Changing an antibody Fv against BolA

The target is the cell division protein BolA from Gammaproteobacteria: MESDKIKEMLASALGDCDIEVDITGNKLVLRLVSDIFEGLSQVKRQKKVYAILNDMVTSGEVHAVTMYTSTPREIGR

The starting Fv, numbered sequentially along its heavy (H:) and light (L:) chains, with unprefixed residues reserved for the target: VH: QVQLVQSGSELKKPGASVKVSCKASGYTFTDHDINWVRQAPGQGLEWMGWINTIYGTPTYAQGFTGRFVFSLDTSVSTAYLQISSLKAEDTAVYYCARIAGYDPRRGIFIDGLDVWGQGTTVTVSS VL: DIQMTQSPSTLSASVGDRVTITCRASQSVYDDLAWYQQKPGKAPKLLIYKASSLQSGVPSRFSGSGSGTEFTLTISSLQPDDFATYYCQQDETPPYTFGQGTKLEIK

The predicted pose of the binder on its target:
Amino acid sequence: MESDKIKEMLASALGDCDIEVDITGNKLVLRLVSDIFEGLSQVKRQKKVYAILNDMVTSGEVHAVTMYTSTPREIGR
Amino acid sequence: QVQLVQSGSELKKPGASVKVSCKASGYTFTDHDINWVRQAPGQGLEWMGWINTIYGTPTYAQGFTGRFVFSLDTSVSTAYLQISSLKAEDTAVYYCARIAGYDPRRGIFIDGLDVWGQGTTVTVSS
Amino acid sequence: DIQMTQSPSTLSASVGDRVTITCRASQSVYDDLAWYQQKPGKAPKLLIYKASSLQSGVPSRFSGSGSGTEFTLTISSLQPDDFATYYCQQDETPPYTFGQGTKLEIK
């Protein structure tokens, strides 16, 4: 499981998005900042990201995903 | 045990303000958005909006963009609904409810409102 | 705003009956539809999420079906505890509107 590969996958699917990836073993922490999250509940944001990662989760490559999804405005940009 | 406990019923005069509290326990408060739902006497459920519990960002239904304010105090796992300039038509039961969200144990996303407060009756009469 | 219309508004039935309640959306909500039960003086209780998924602790006599604009809640064999008001809610696009409710009464 490689950080750059995960970033590339997310960037390809989400478009204009600031992406930070932290990997510890098979656990994944994501920090995503994008206008694409505007108007979405926490669960809608999570579903959108998880759909991109689904193959990795079902294969067992990723056992746990923690994600922080925000708009630029929500974090003061 | 997962629960939302709301503040007690309020009797108010027109023009006053009220602040309803909704205290969460038994779960991580910031993992679940808090929704507010109104039910006037003898009427159905009306979605008022939600607040993002991580960033405190409220979203209001169109009819609730004025006198209604959602807020949080995450240090005590509590959401608030404040209604200013109360009118007789604000007489209702106000519920808080959480979106279930992602369940990592089952690997599923639950969009429904799985936990509800007991409701707070606000009565506005002259 | 997406309007949610339930039918019927009131339904009279007997214990043991199979009952069906319909919910129609003014535009597609895909499968982002939940069903709630509410008894007098009580908060609503989630029954069905994602159109057809049964919430934990809800009896298997409850089921949901549909997608897009038309949804149904079915109780296969009505029990005394099931006399209540039922609401659908779409959670696809804010505002997350509820249907007007269906009151299920004893015949």

Every structure and outcome here is a computational prediction, judged at the interface rather than measured.

True or false: with H:D31Y, the Fv is predicted to bind less well than the baseline, our starting design?

Result: True. H:D31 in CDR-H1 only grazes Q42. The tyrosine variant cannot be placed reliably on the target, so the reason is uncertain.

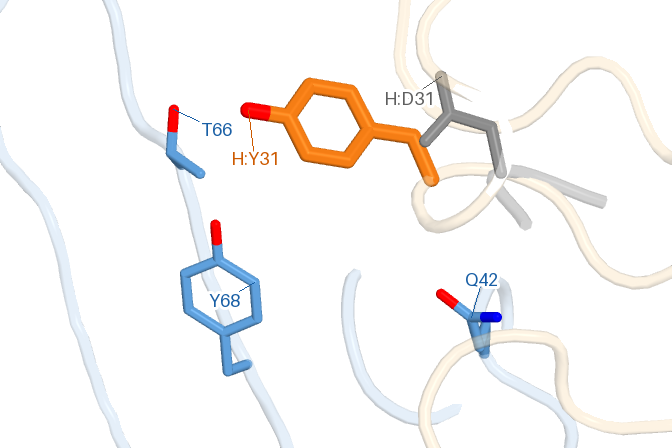
H:D31Y near Q42, T66 and Y68, with the old side chain gray, the new one orange and target residues blue. Dashes in these pictures mark polar contacts in a single prediction; the text counts only contacts that most of the models share.

Quick sanity check on H:G107F: predicted gain, loss or wash?

Result: A large gain, and the new baseline. Glycine at this CDR-H3 position makes no lasting contact, while phenylalanine lies against Y50, V57, H63, A64 and V65, probably covering a largely hydrophobic patch. Nearby, H:Y102 picks up Q46, M67 and a hydrogen bond to the V65 backbone. The gain comes despite H:I99 leaving V43 and both H:D111 and L:D32 losing salt bridges to K47.

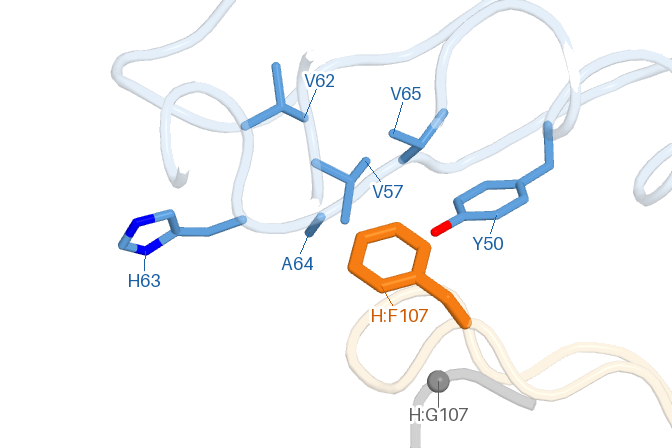
H:G107F with Y50, V57, H63, A64 and V65.

Are H:D31N, H:I54R and L:Y30D together predicted to strengthen or weaken binding?

Result: Weaken it, so the baseline stays. In CDR-H2, position H:54 trades Q42 for Y68. H:N31 still skims Q42, and position L:30 in CDR-L1 has no stable contact either way. H:Y102 slips from Q46, V65 and M67 to Y50, which may matter, but no single change can be blamed.

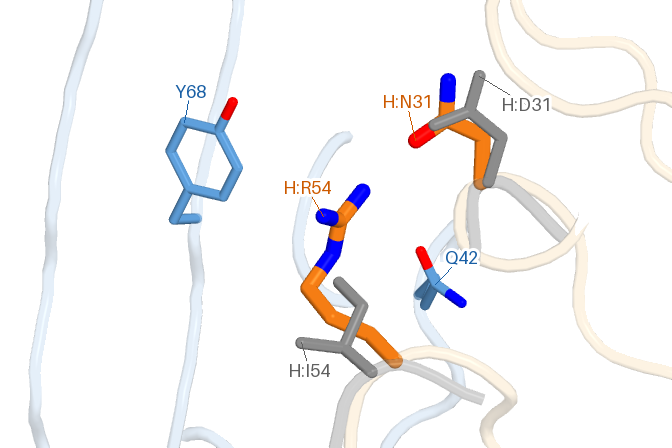
H:I54R and H:D31N with Q42 and Y68.

Rate L:D91S for predicted binding: helps, hurts or neutral?

Result: Neutral, and not kept. This CDR-L3 residue hydrogen bonds to K44 through its backbone, which serine does too. H:D111 loses touch with S41 and V43 at no apparent net cost.

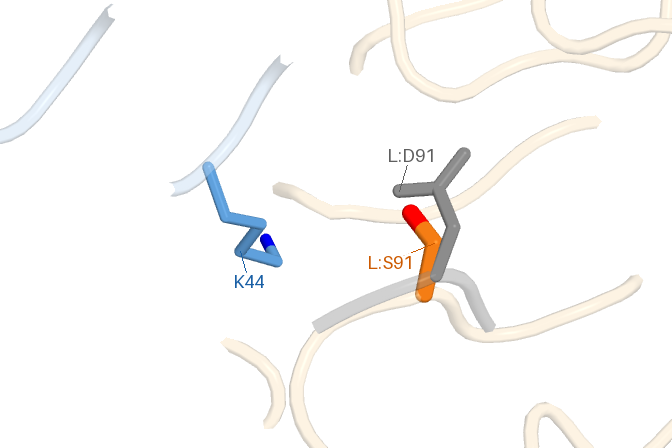
L:D91S beside K44.

Could you say whether H:Y102S, H:F109Y and L:D32E make the modelled Fv attach better?

Result: No, it attaches less well, and the baseline stands. Serine at H:102 hydrogen bonds to Q46 but gives up V65 and M67. Tyrosine at H:109, also in CDR-H3, holds Q46, K47 and Y50 but loses V43. The longer L:E32 in CDR-L1 forms salt bridges with K44 and K47, which apparently cannot make up for the lost packing.

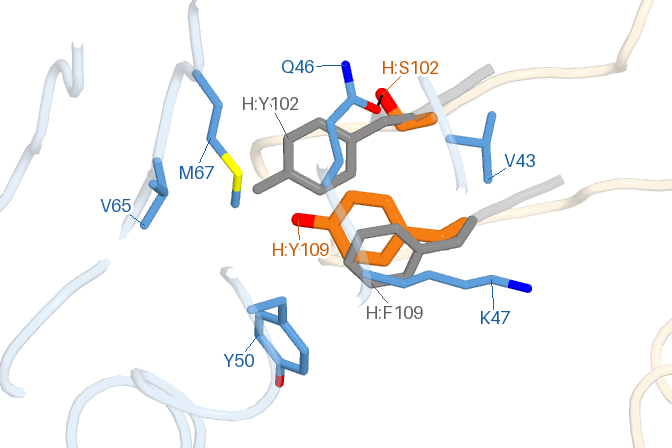
H:F109Y and H:Y102S with V43, Q46, K47, Y50, V65 and M67.

What verdict would you give H:I54R alone?

Result: Favourable; predicted binding goes up, and this becomes the baseline. Isoleucine rests on Q42, whereas arginine reaches Y68, where its long chain and flat, charged tip plausibly suit the aromatic ring. The earlier loss with this change therefore probably came from its companions.

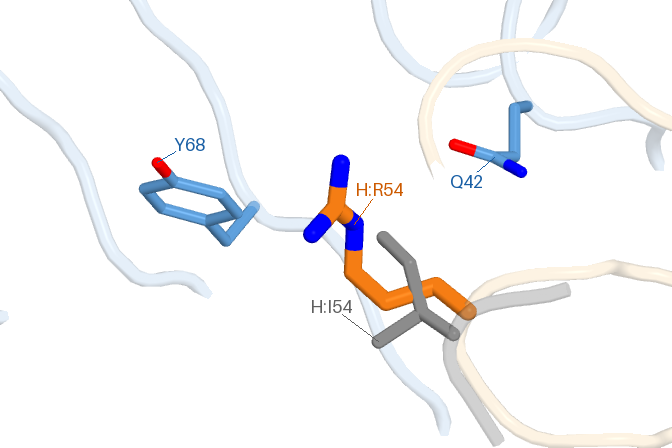
H:I54R with Q42 and Y68.

True or false: with H:W50F, H:Y102I and H:F109I, predicted binding falls below the baseline?

Result: True, by a wide margin, so none is kept. In CDR-H2, H:W50 covers G39, L40 and S41, while phenylalanine reaches only S41. H:I102 touches Q46 and Y50 but leaves V65 and M67, and H:I109 retains only K47. Shrinking these aromatics together likely leaves too much surface uncovered.

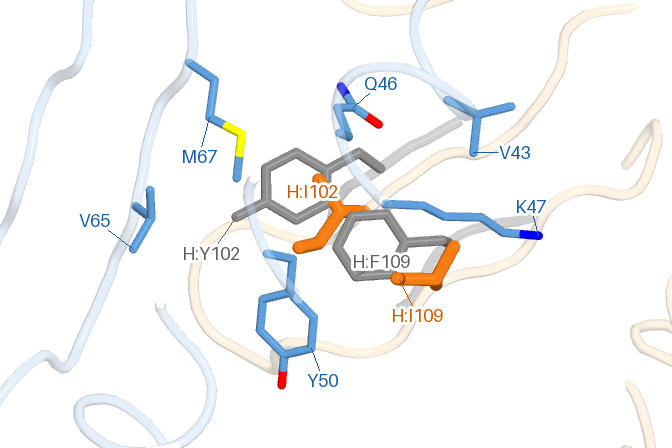
H:Y102I and H:F109I with V43, Q46, K47, Y50, V65 and M67.

A quick check on H:R54I, H:P104E and H:F107G: gain, loss or wash in the prediction?

Result: A large loss, leaving the baseline in place. Both earlier gains are undone, removing the contacts with Y68 and the hydrophobic patch. Glutamate also loses the backbone-to-backbone hydrogen bond between H:P104 in CDR-H3 and V65, and H:Y102 loses its own bond to V65. The proline's share cannot be separated from the reversions.

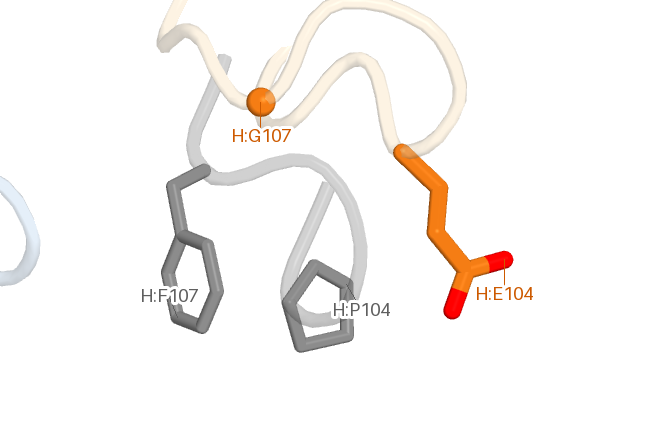
H:F107G and H:P104E, with the old binder laid onto the new pose and no target residue close enough to draw.

Is H:D31N by itself predicted to strengthen or weaken binding?

Result: Weaken it sharply, so aspartate stays. Both residues merely brush Q42, and the contacts do not explain the drop. The negative charge may matter, since tyrosine removes it too.

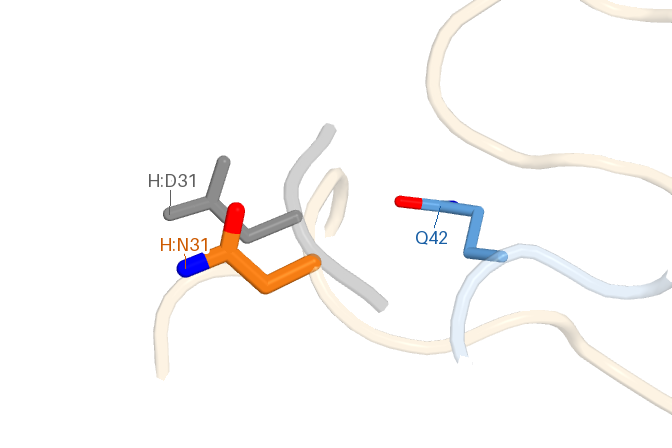
H:D31N beside Q42.

How would you rate H:Y102K: helpful, harmful or neutral?

Result: Very harmful to predicted binding, and discarded. Lysine preserves the hydrogen bond to the V65 backbone but loses the packing against Q46, V65 and M67. That bond alone seems a poor substitute for a ring lying across the surface.

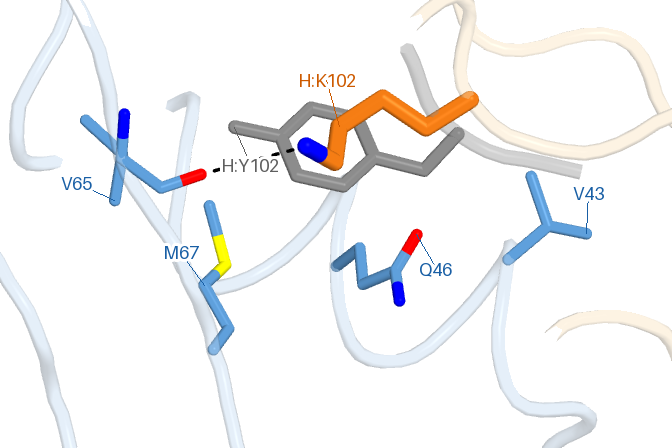
H:Y102K with V43, Q46, V65 and M67.

Would you say the modelled Fv attaches better after H:G101E, H:Y102F and L:E92Q?

Result: No, much less well, and the baseline holds. Phenylalanine keeps Q46 and M67 but, lacking a hydroxyl, loses the V65 bond along with the packing there. Position H:101 in CDR-H3 stays marginal to V43, as does L:92 in CDR-L3 to K44. CDR-H2 also sheds contacts with Q42 and T69, so the blame is hard to assign. New salt bridges to K44 and K47 do not rescue the variant.

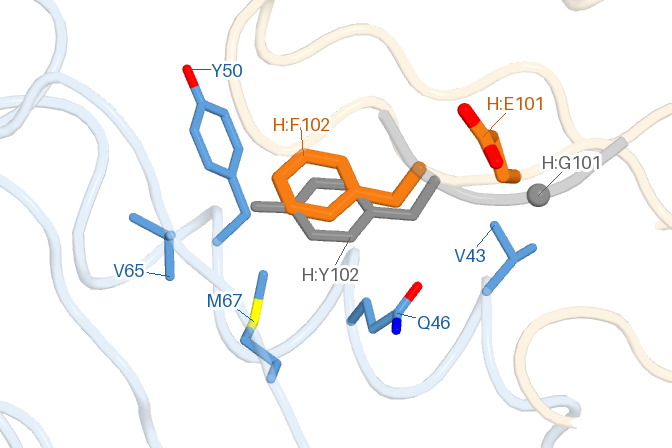
H:Y102F and H:G101E with V43, Q46, Y50, V65 and M67.

What is your verdict on H:R105E?

Result: Neutral; predicted binding is flat, and arginine stays. Either residue at this CDR-H3 position only skirts H63 and A64, which probably explains why reversing the charge matters so little.

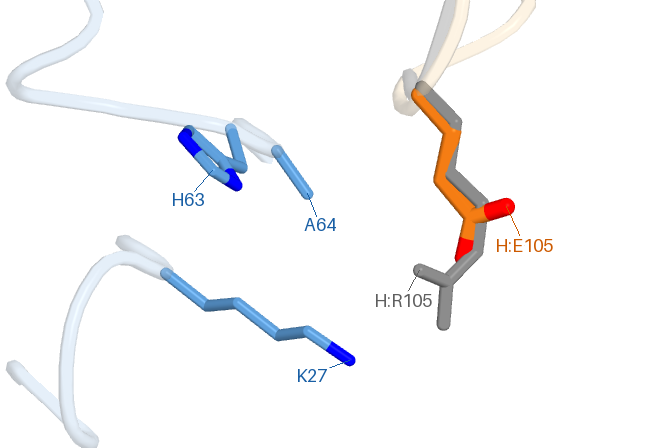
H:R105E near K27, H63 and A64.

True or false: L:E92F lowers predicted binding relative to the baseline?

Result: False; it is about the same, and the change is not kept. Like glutamate, the ring hardly meets K44, so it finds little to cover. H:D111 regains its salt bridge to K47 without evident benefit.

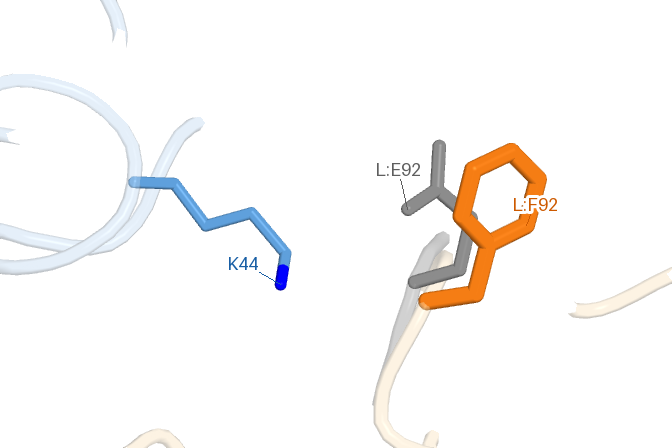
L:E92F beside K44.

Sanity check on H:T53V, H:Y102F and H:R105V: predicted gain, loss or wash?

Result: A loss, so the baseline remains. Valine resembles H:T53 of CDR-H2 in shape but cannot make its hydrogen bond to Q42. H:F102 again loses V65, while H:V105 stays at the fringe of H63 and A64. The missing hydroxyls are the likely cause, though neither is tested alone.

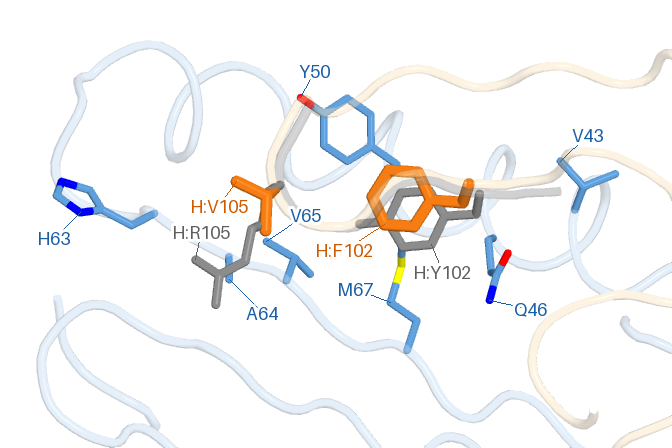
H:Y102F and H:R105V with Q46, H63, A64, V65 and M67.

Are H:T53S, L:D91S and L:Y96H predicted to strengthen or weaken binding?

Result: Strengthen it, and all three are kept. H:S53 preserves the hydrogen bond to Q42, and L:S91 the backbone bond to K44. Histidine at L:96 in CDR-L3 drops tyrosine's faint contacts with S41 and K44. L:E92 gains a salt bridge to K44, while H:N52 leaves Q42 and H:Y55 leaves T69. The new bridge may help, but no one change earns the credit, and L:D91S was neutral on an earlier baseline.

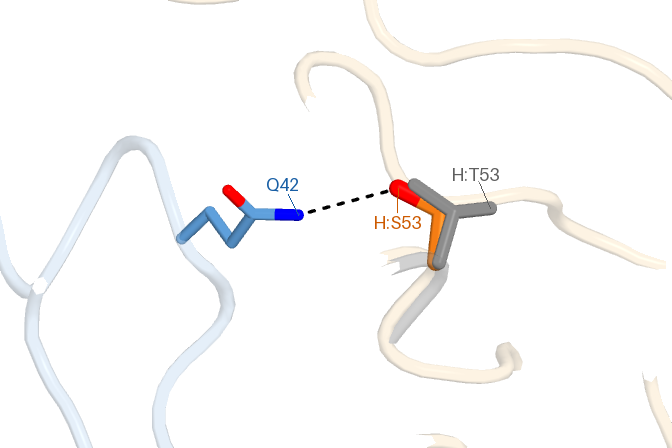
H:T53S beside Q42.

The best design carries H:T53S, H:I54R, H:G107F, L:D91S and L:Y96H, and is predicted to bind far better than the start, with a confidently modelled interface: VH: QVQLVQSGSELKKPGASVKVSCKASGYTFTDHDINWVRQAPGQGLEWMGWINSRYGTPTYAQGFTGRFVFSLDTSVSTAYLQISSLKAEDTAVYYCARIAGYDPRRFIFIDGLDVWGQGTTVTVSS VL: DIQMTQSPSTLSASVGDRVTITCRASQSVYDDLAWYQQKPGKAPKLLIYKASSLQSGVPSRFSGSGSGTEFTLTISSLQPDDFATYYCQQSETPPHTFGQGTKLEIK

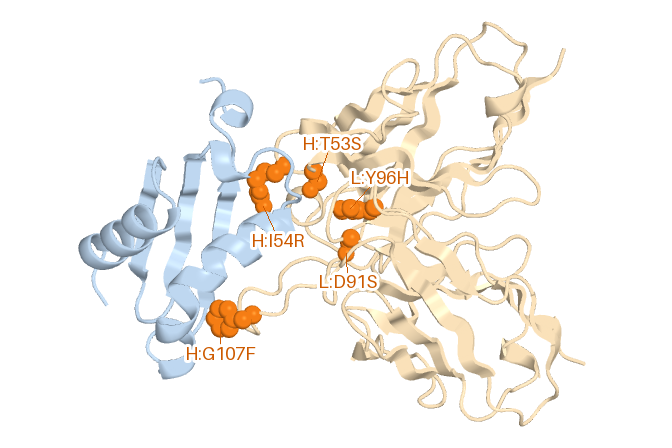
The final complex, with the target pale blue, the binder pale orange and side chains that differ from the start as orange spheres.

Against this target, the predictions favor aromatic packing from CDR-H3: H:F107 on the patch around Y50, V57 and V65, H:F109 along the helix from V43 to Y50, and H:Y102 both packing and hydrogen bonding at V65, beside the backbone bond from H:P104. In CDR-H2, they favor arginine at H:54 against Y68, while H:W50 covers G39 to S41 and H:Y55 and H:T57 meet E74.

Q42 appears to want hydrogen-bond partners, supplied by H:T30, H:D33 and a small hydroxyl side chain at H:53. K44 is met by the acidic H:D111, L:D32 and L:E92, while extra salt bridges to K47 never accompany an improvement. H:105 and L:92 tolerate the single changes tried. The predictions argue against shrinking the interface aromatics, replacing H:Y102, or giving up H:D31, however slight its contact looks.